User: The target is an aminodeoxyfutalosine deaminase/imidazolonepropionase-like composite domain-containing protein, or possibly one domain of it. Its site is an arginine-rich surface of strands and neighboring helices, and the binder is a 67-residue minibinder.

Target sequence: MLTLHRVRAVRLAPAEDPEGAEPLLGYAVVVDGDRLAAVGPYEELLAAYGTGVPPAHAGPGAQGSIRIREWDGTLTPGRHEPDGAALLEATYHPDPREAAELGTEPLTGAALAALPMTEARWGASARRGLQRLLALGTTTLAGPFTHPAVRTAVQRSGIRQTPRTSPMSPARADGVAEAPARSLVPGAPADFAVFAPDGSCLATVLAGRLVHRRR

Starting binder: MTLKERLAELWAELYQAQFDVHMSPGGEDDGADGAEIRRRKFRRFDELDEQIDEVERQLDEVERAEQ

Folding the sequences together gives this model.
Amino acid sequence: MLTLHRVRAVRLAPAEDPEGAEPLLGYAVVVDGDRLAAVGPYEELLAAYGTGVPPAHAGPGAQGSIRIREWDGTLTPGRHEPDGAALLEATYHPDPREAAELGTEPLTGAALAALPMTEARWGASARRGLQRLLALGTTTLAGPFTHPAVRTAVQRSGIRQTPRTSPMSPARADGVAEAPARSLVPGAPADFAVFAPDGSCLATVLAGRLVHRRR
Amino acid sequence: MTLKERLAELWAELYQAQFDVHMSPGGEDDGADGAEIRRRKFRRFDELDEQIDEVERQLDEVERAEQ
């Protein structure tokens, strides 16, 4: 399935990069499976992908049309959470059913230490924290994690795990500089978010799958 | 029911389905068949997402016809 995401603008790189500050008006992205197939002006992508007519001999898995999605916002690389262990293993995210006893705000420090935590409770808490990250447009977070239930929650969320304290130096022995992280280029993972003008996250896409949508 | 009322209901259902997807880890909190339950919850989310798009398309058609 091909999906064309039409937006007001696209930022090709994260905001912390010098290139991430420049929104490209009238751009769109094409997603094919879990990858970006194209990034460019909407009319060019529509012309290249929009006819969607399958070859006459195409098998059952052939895609005959493109889905076009329209968002009233700016499409960017997904955000990055640099302190995943603090967020998920040093913070308890209350279940809504606990609100009368624990409130709705995350618990840390002494309040957390007073809770009878189990592996299952850590897993449930981690899922609530990860849902919040997805609702904010987050597609990567730094690990590692020590609780098996938290690792499972992170893995199943689809959010990509990065090293907690990795230096920016390349890990390559051949000296070749690595491409900018989380840049929206053809062939990259389809991991991105769309932000309304008020800064709220309208949509989060992980590996080409919509995982958060807001009205 | 009007299309606008239908759309409001679909959005309420989508928010619930979205919450359900992210709260279902596959096995640990939902029992032995957690992976299948998670796939079912994602399928419901995707179905609601498609229905919202369809109702929005129908609303656009009605509004153009009234102009």

How do they meet?

Model: Binder helix 1 runs along target residues V211 to R215 and reaches the helix bearing Q131. Binder helix 2 faces target R67, R69, R209, L210 and R213. All structures and outcomes here come from computation, not from measurement.

User: Would Y15->E likely compromise the binder's hold on the target?

Model: Yes, the predicted hold is far weaker. Binder Y15 in helix 1 hydrogen-bonds to the backbone of target R215. Glutamate only grazes that residue, and binder L7 loses its contact there too. A complementary charge apparently cannot replace tyrosine's reach.

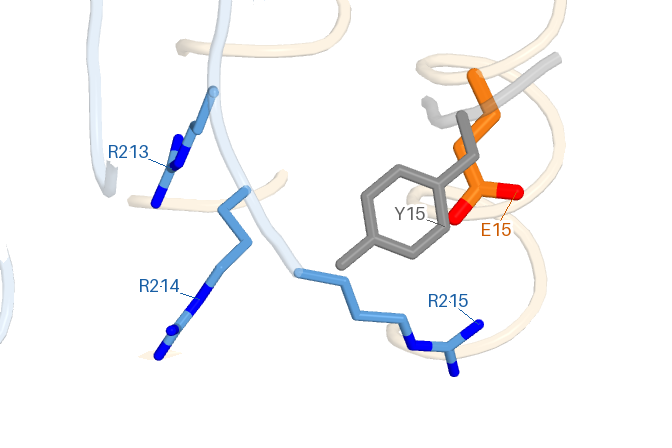
Y15->E near target R213, R214 and R215, with the old side chain gray, the new one orange and target residues blue. Each close-up shows one of several predicted models, with close polar atoms joined by dashes; the text goes by what most predictions agree on, which may be fewer bonds.

User: Does I52->D hurt binding?

Model: Yes, predicted binding suffers badly. Binder I52 in helix 2 only brushes target R213, and the variant cannot be placed reliably. That light contact explains little; aspartate may disturb the binder's own helix or packing.

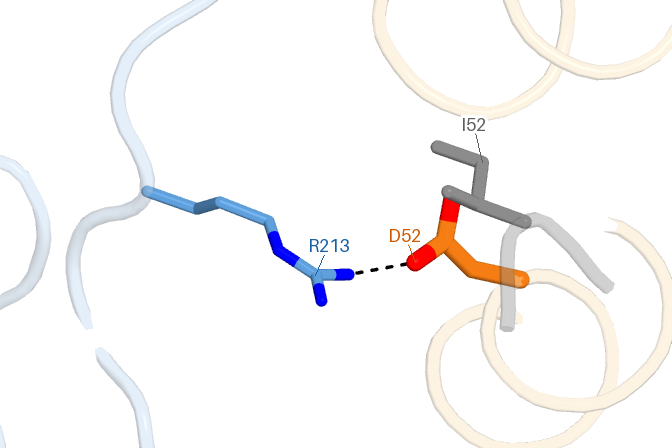
I52->D beside target R213.

User: Explain whether W11->K gains or loses affinity compared with the current lead.

Model: It loses much of its predicted affinity. Binder W11 in helix 1 lies across target R213, R214 and R215, whereas lysine reaches only R215. Binder L7 and Y15 also lose their R215 contacts, and new packing farther along the helix does not compensate. The broad ring probably supports this whole end of the interface.

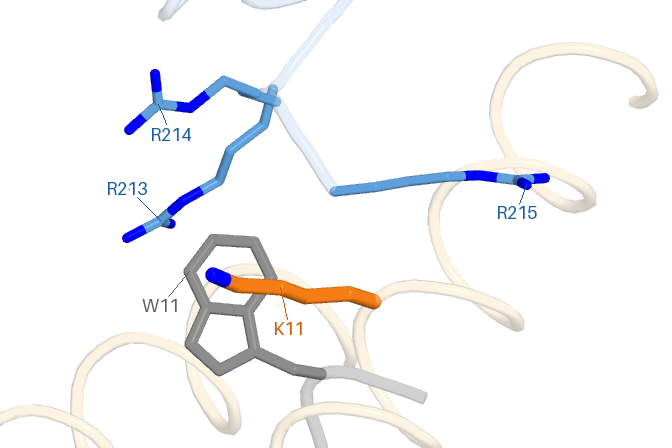
W11->K beside target R213, R214 and R215.

User: Describe how L7->V/R38->F/D46->P/D49->A binds compared with the current lead.

Model: It is predicted to bind far more weakly, with no dependable pose. In the lead, binder L7 rests on target R215, R38 skims target R156, D46 pairs with target R209, and D49 forms salt bridges with target R67, R69 and R213. Removing two acids and putting proline in helix 2 are plausible causes, but this step cannot separate them.

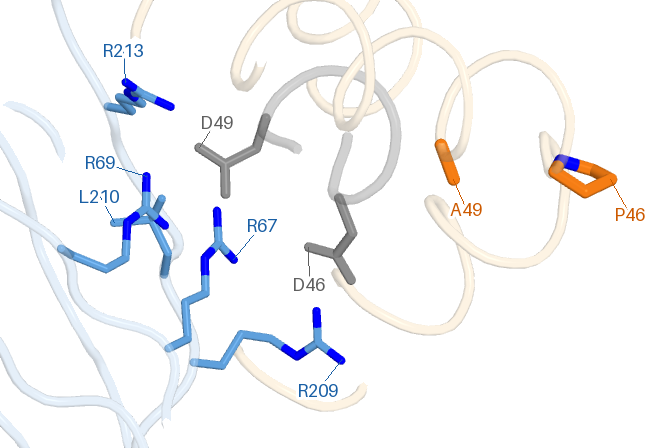
D49->A and D46->P laid onto the earlier pose, with target R67, R69, R209, L210 and R213.

User: Would D49->I alone likely compromise the hold?

Model: Yes, severely, according to the prediction. Binder D49 engages three target arginines, and with isoleucine no convincing pose emerges. A hydrophobic side chain presumably leaves those clustered positive charges short of a partner.

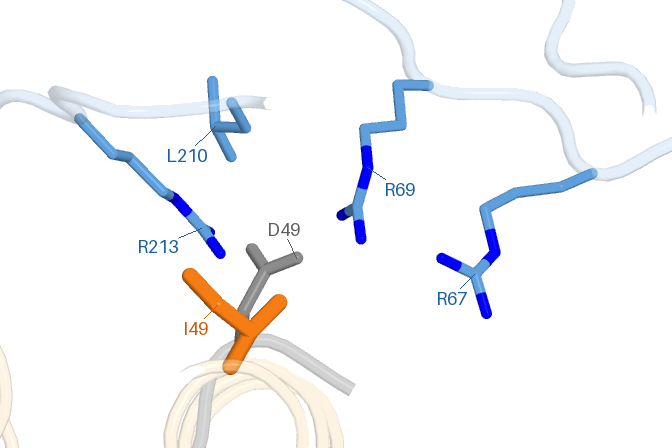
D49->I among target R67, R69, L210 and R213.

User: Does F42->W hurt binding?

Model: No, it helps predicted binding, and this variant replaces the start as the current lead. Binder F42 in helix 2 contacts target R209 and V211. Tryptophan keeps only V211, but binder D29 gains a backbone hydrogen bond to target R156, and binder R38 settles against that arginine too. The larger ring may help by adjusting how the binder sits.

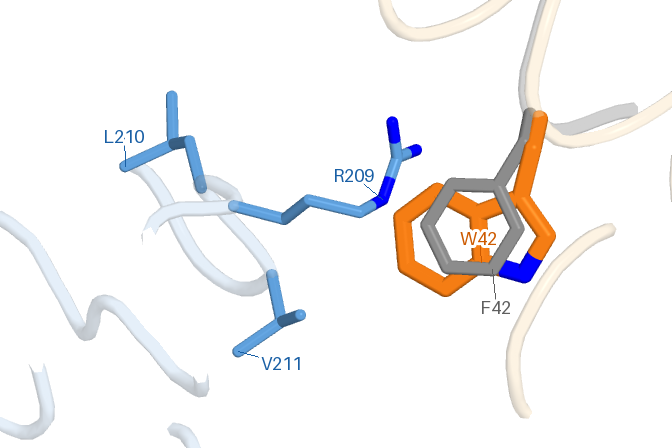
F42->W beside target R209, L210 and V211.

User: Explain whether M23->N gains or loses affinity.

Model: It gains predicted affinity and is carried forward. In the current lead, M23 of helix 1 leans on target R128 and Q131. Asparagine instead hydrogen-bonds to Q131 and the R128 backbone. Its amide seems to suit this polar patch, even though binder E28 loses a salt bridge to target R127 and binder D29 loses its bond to target R156. Binder Y15 also gains packing against target R214.

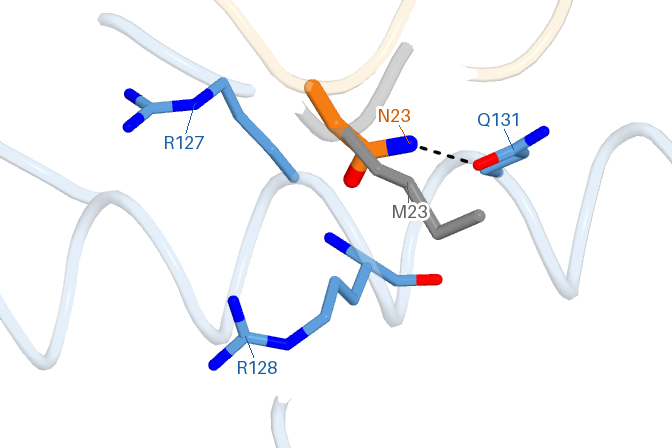
M23->N beside target R127, R128 and Q131.

User: Describe how F19->L binds compared with the current lead.

Model: Modelled binding is far weaker. Binder F19 in helix 1 lightly touches target P96 and Q131, while leucine makes no lasting contact. Binder Y15 and H22 lose their hydrogen bonds to the target backbone, suggesting that the ring helps position the helix.

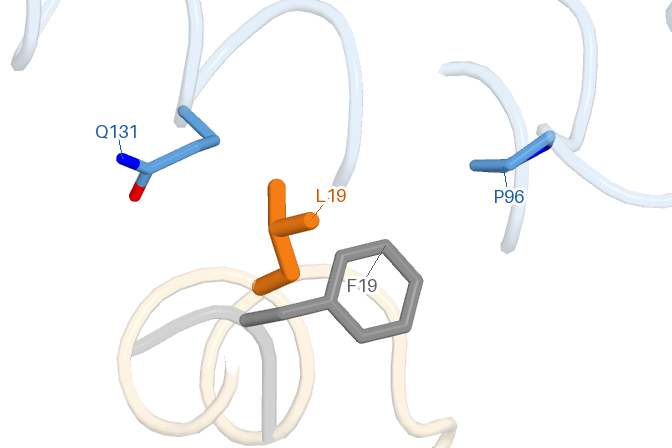
F19->L near target P96 and Q131.

User: Would W42->L likely compromise the hold?

Model: Yes, the hold is expected to weaken. Binder W42 sits against target V211, whereas leucine meets target R209 in a changed pose. A smaller, nonaromatic side chain may be unable to maintain the same seating.

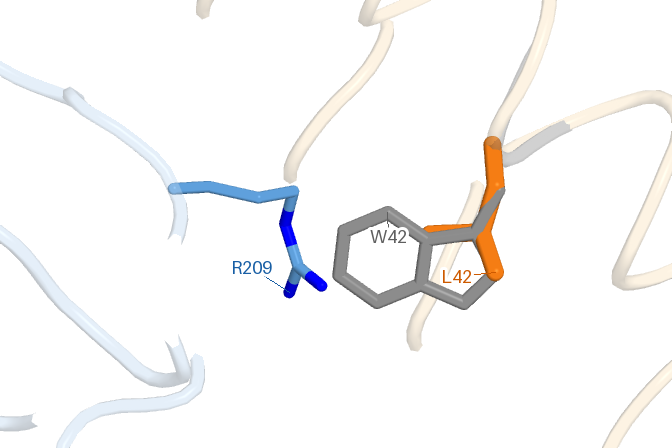
W42->L near target R209, with the old binder laid onto the new pose.

User: Does W42->Q hurt binding?

Model: Yes, predicted binding falls sharply. The ring that met target V211 is gone, and the binder has no reliable placement. Tryptophan outranks phenylalanine, leucine and glutamine here, which suggests a preference for a large hydrophobic face.

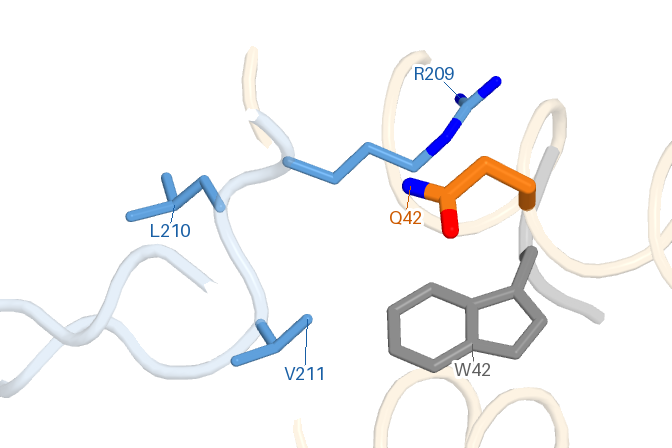
W42->Q beside target R209, L210 and V211.

User: Explain whether A12->T gains or loses affinity.

Model: Neither; predicted affinity is about the same, and the current lead keeps alanine. Neither side chain at this helix 1 position makes sustained contact with the target, which probably explains the tolerance.

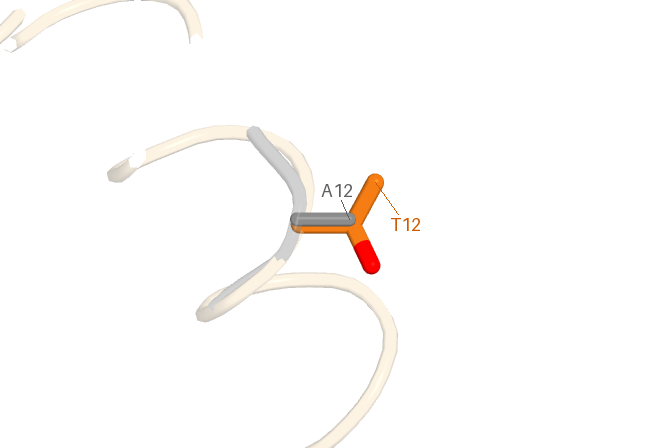
A12->T, with no target residue close enough to draw.

User: Describe how Y15->Q/N23->W/D30->Y/D49->P binds.

Model: It is computed to bind far more weakly than the current lead, without a trustworthy pose. The replacements remove the hydrogen-bonding side chains of binder Y15 and N23, the loop acid D30 that pairs with target R156, and the acid facing the arginine cluster. Proline may also distort helix 2. Losing D49 is costly alone, but its share here is unknown.

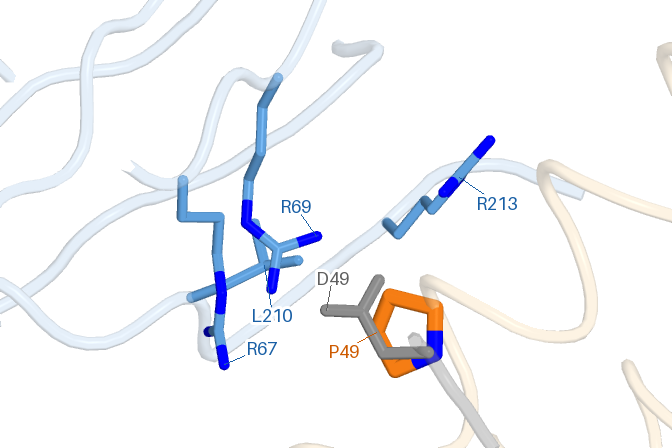
D49->P among target R67, R69, L210 and R213.

User: Would W11->Q/H22->Y/D30->A/D49->E likely compromise the hold?

Model: Yes, the predicted hold is much weaker, and the pose changes. Binder Q11 merely grazes target R213, where tryptophan covered three arginines. Binder position 22 leaves target Q131 and V211 for R156 and G158, and binder A30 lacks the salt bridge to target R156. Binder E49 pairs with target R67 and R69 but misses R213. Keeping that charge is not enough in this combination, though glutamate alone is untested.

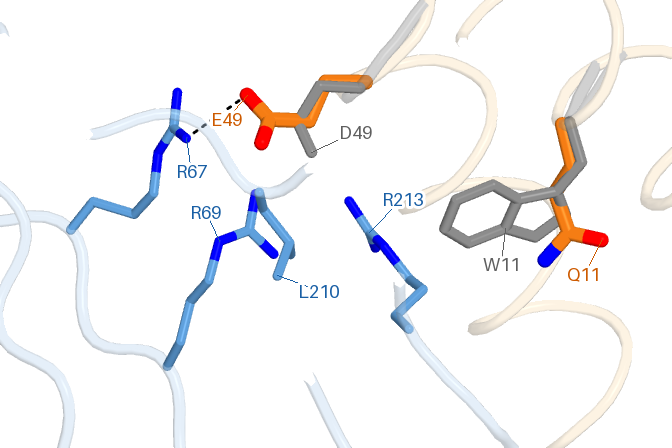
D49->E and W11->Q with target R67, R69, L210 and R213, the old binder laid onto the new pose.

User: Does L14->F/F19->Y/P25->Q/G26->M hurt binding?

Model: No, it helps in the prediction, and all four helix 1 replacements join the current lead. Binder F14 packs against target R213, which leucine only brushed, and Y19 turns glancing contacts into packing on target P96 and R128. Binder P25 and G26 had no stable contacts; now Q25 skims target R156, and M26 nestles among target R127, L130, A153 and S157. Binder H22 gains target L134, while W42 loses target V211. Added packing may help, as may removing two helix-disfavoring residues, but no single replacement can take the credit.

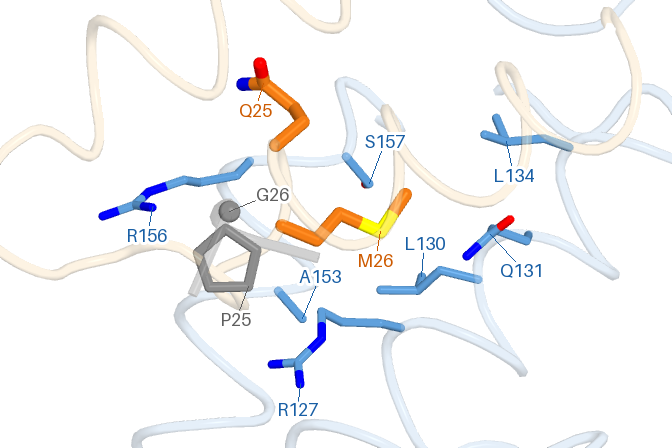
G26->M and P25->Q with target R127, L130, A153, R156 and S157, the old binder laid onto the new pose.

User: Explain whether A8->G/E28->D/D46->N/D53->P gains or loses affinity.

Model: It loses a great deal of predicted affinity. Binder G8, like alanine, hardly reaches target R215, and loop residue D28 turns a faint contact with target R127 into a salt bridge. However, binder N46 loses the bridge to target R209, and P53 loses those to target R67, R69 and R213. Helix 1 contacts also rearrange, with Y19 losing its packing. Lost charge and a proline in helix 2 probably outweigh the gains.

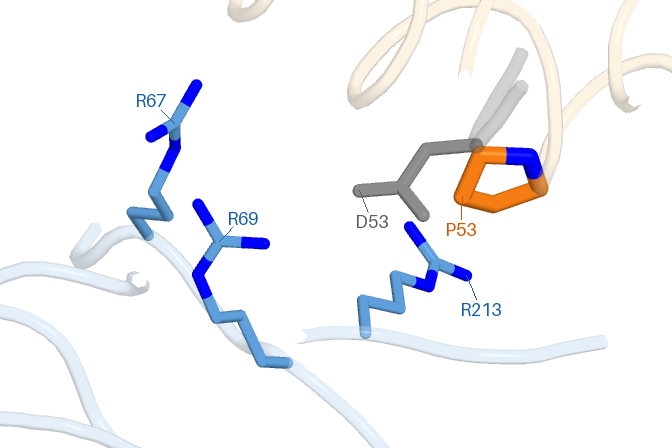
D53->P beside target R67, R69 and R213.

User: Describe how H22->L binds compared with the current lead.

Model: It is predicted to bind about as well, so histidine stays. Leucine preserves this helix 1 position's packing on target Q131 and L134 but gives up V211, including the backbone hydrogen bond. Binder N23 gains contact with target R127, which may offset the loss.

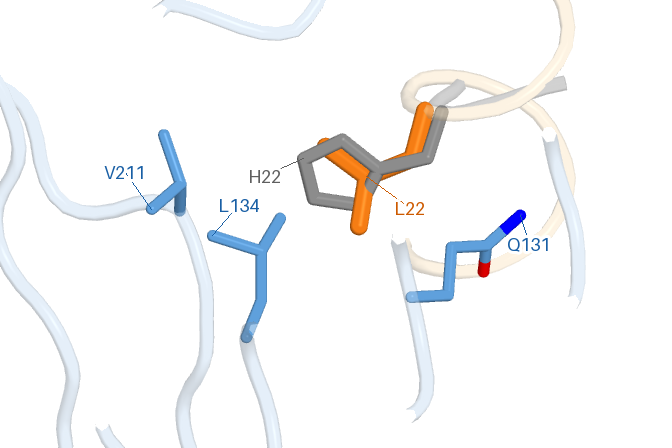
H22->L beside target Q131, L134 and V211.

User: Which design is best overall?

Model: The one carrying L14->F/F19->Y/M23->N/P25->Q/G26->M/F42->W. It is predicted to bind far better than the start, with a confidently modelled interface.

Final binder: MTLKERLAELWAEFYQAQYDVHNSQMGEDDGADGAEIRRRKWRRFDELDEQIDEVERQLDEVERAEQ

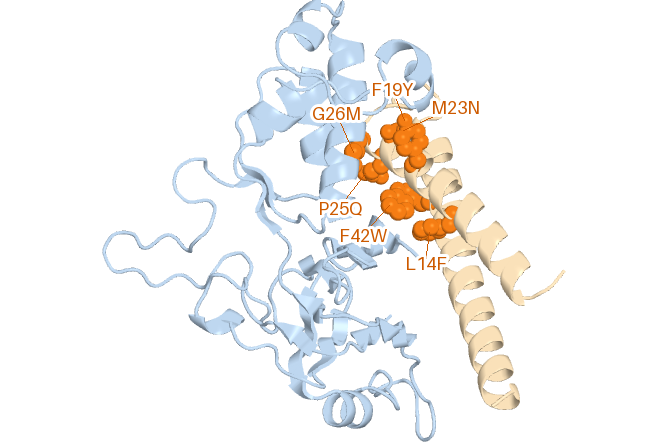
The final complex, with the target pale blue, the binder pale orange and side chains that differ from the start as orange spheres.

User: What does this target want from a binder?

Model: The predictions favor an acidic helix 2, with binder D49 and D53 facing target R67, R69 and R213, supported by binder D46 and E56. Of these, only D49 is tested alone. They also favor a large aromatic at binder position 42, and isoleucine over aspartate at 52.

On helix 1, they favor W11 and Y15 along the target's terminal arginines, an aromatic at 19 and a hydrogen-bonding asparagine at 23. Binder F14, Y19, Q25 and M26 are favored as a group, while position 12 tolerates threonine and 22 tolerates leucine.

They discourage shrinking the interface aromatics, removing the acids that face the arginine cluster, and adding acids merely because an arginine is near. Proline in helix 2 also looks unfavorable, although it appears only alongside other replacements.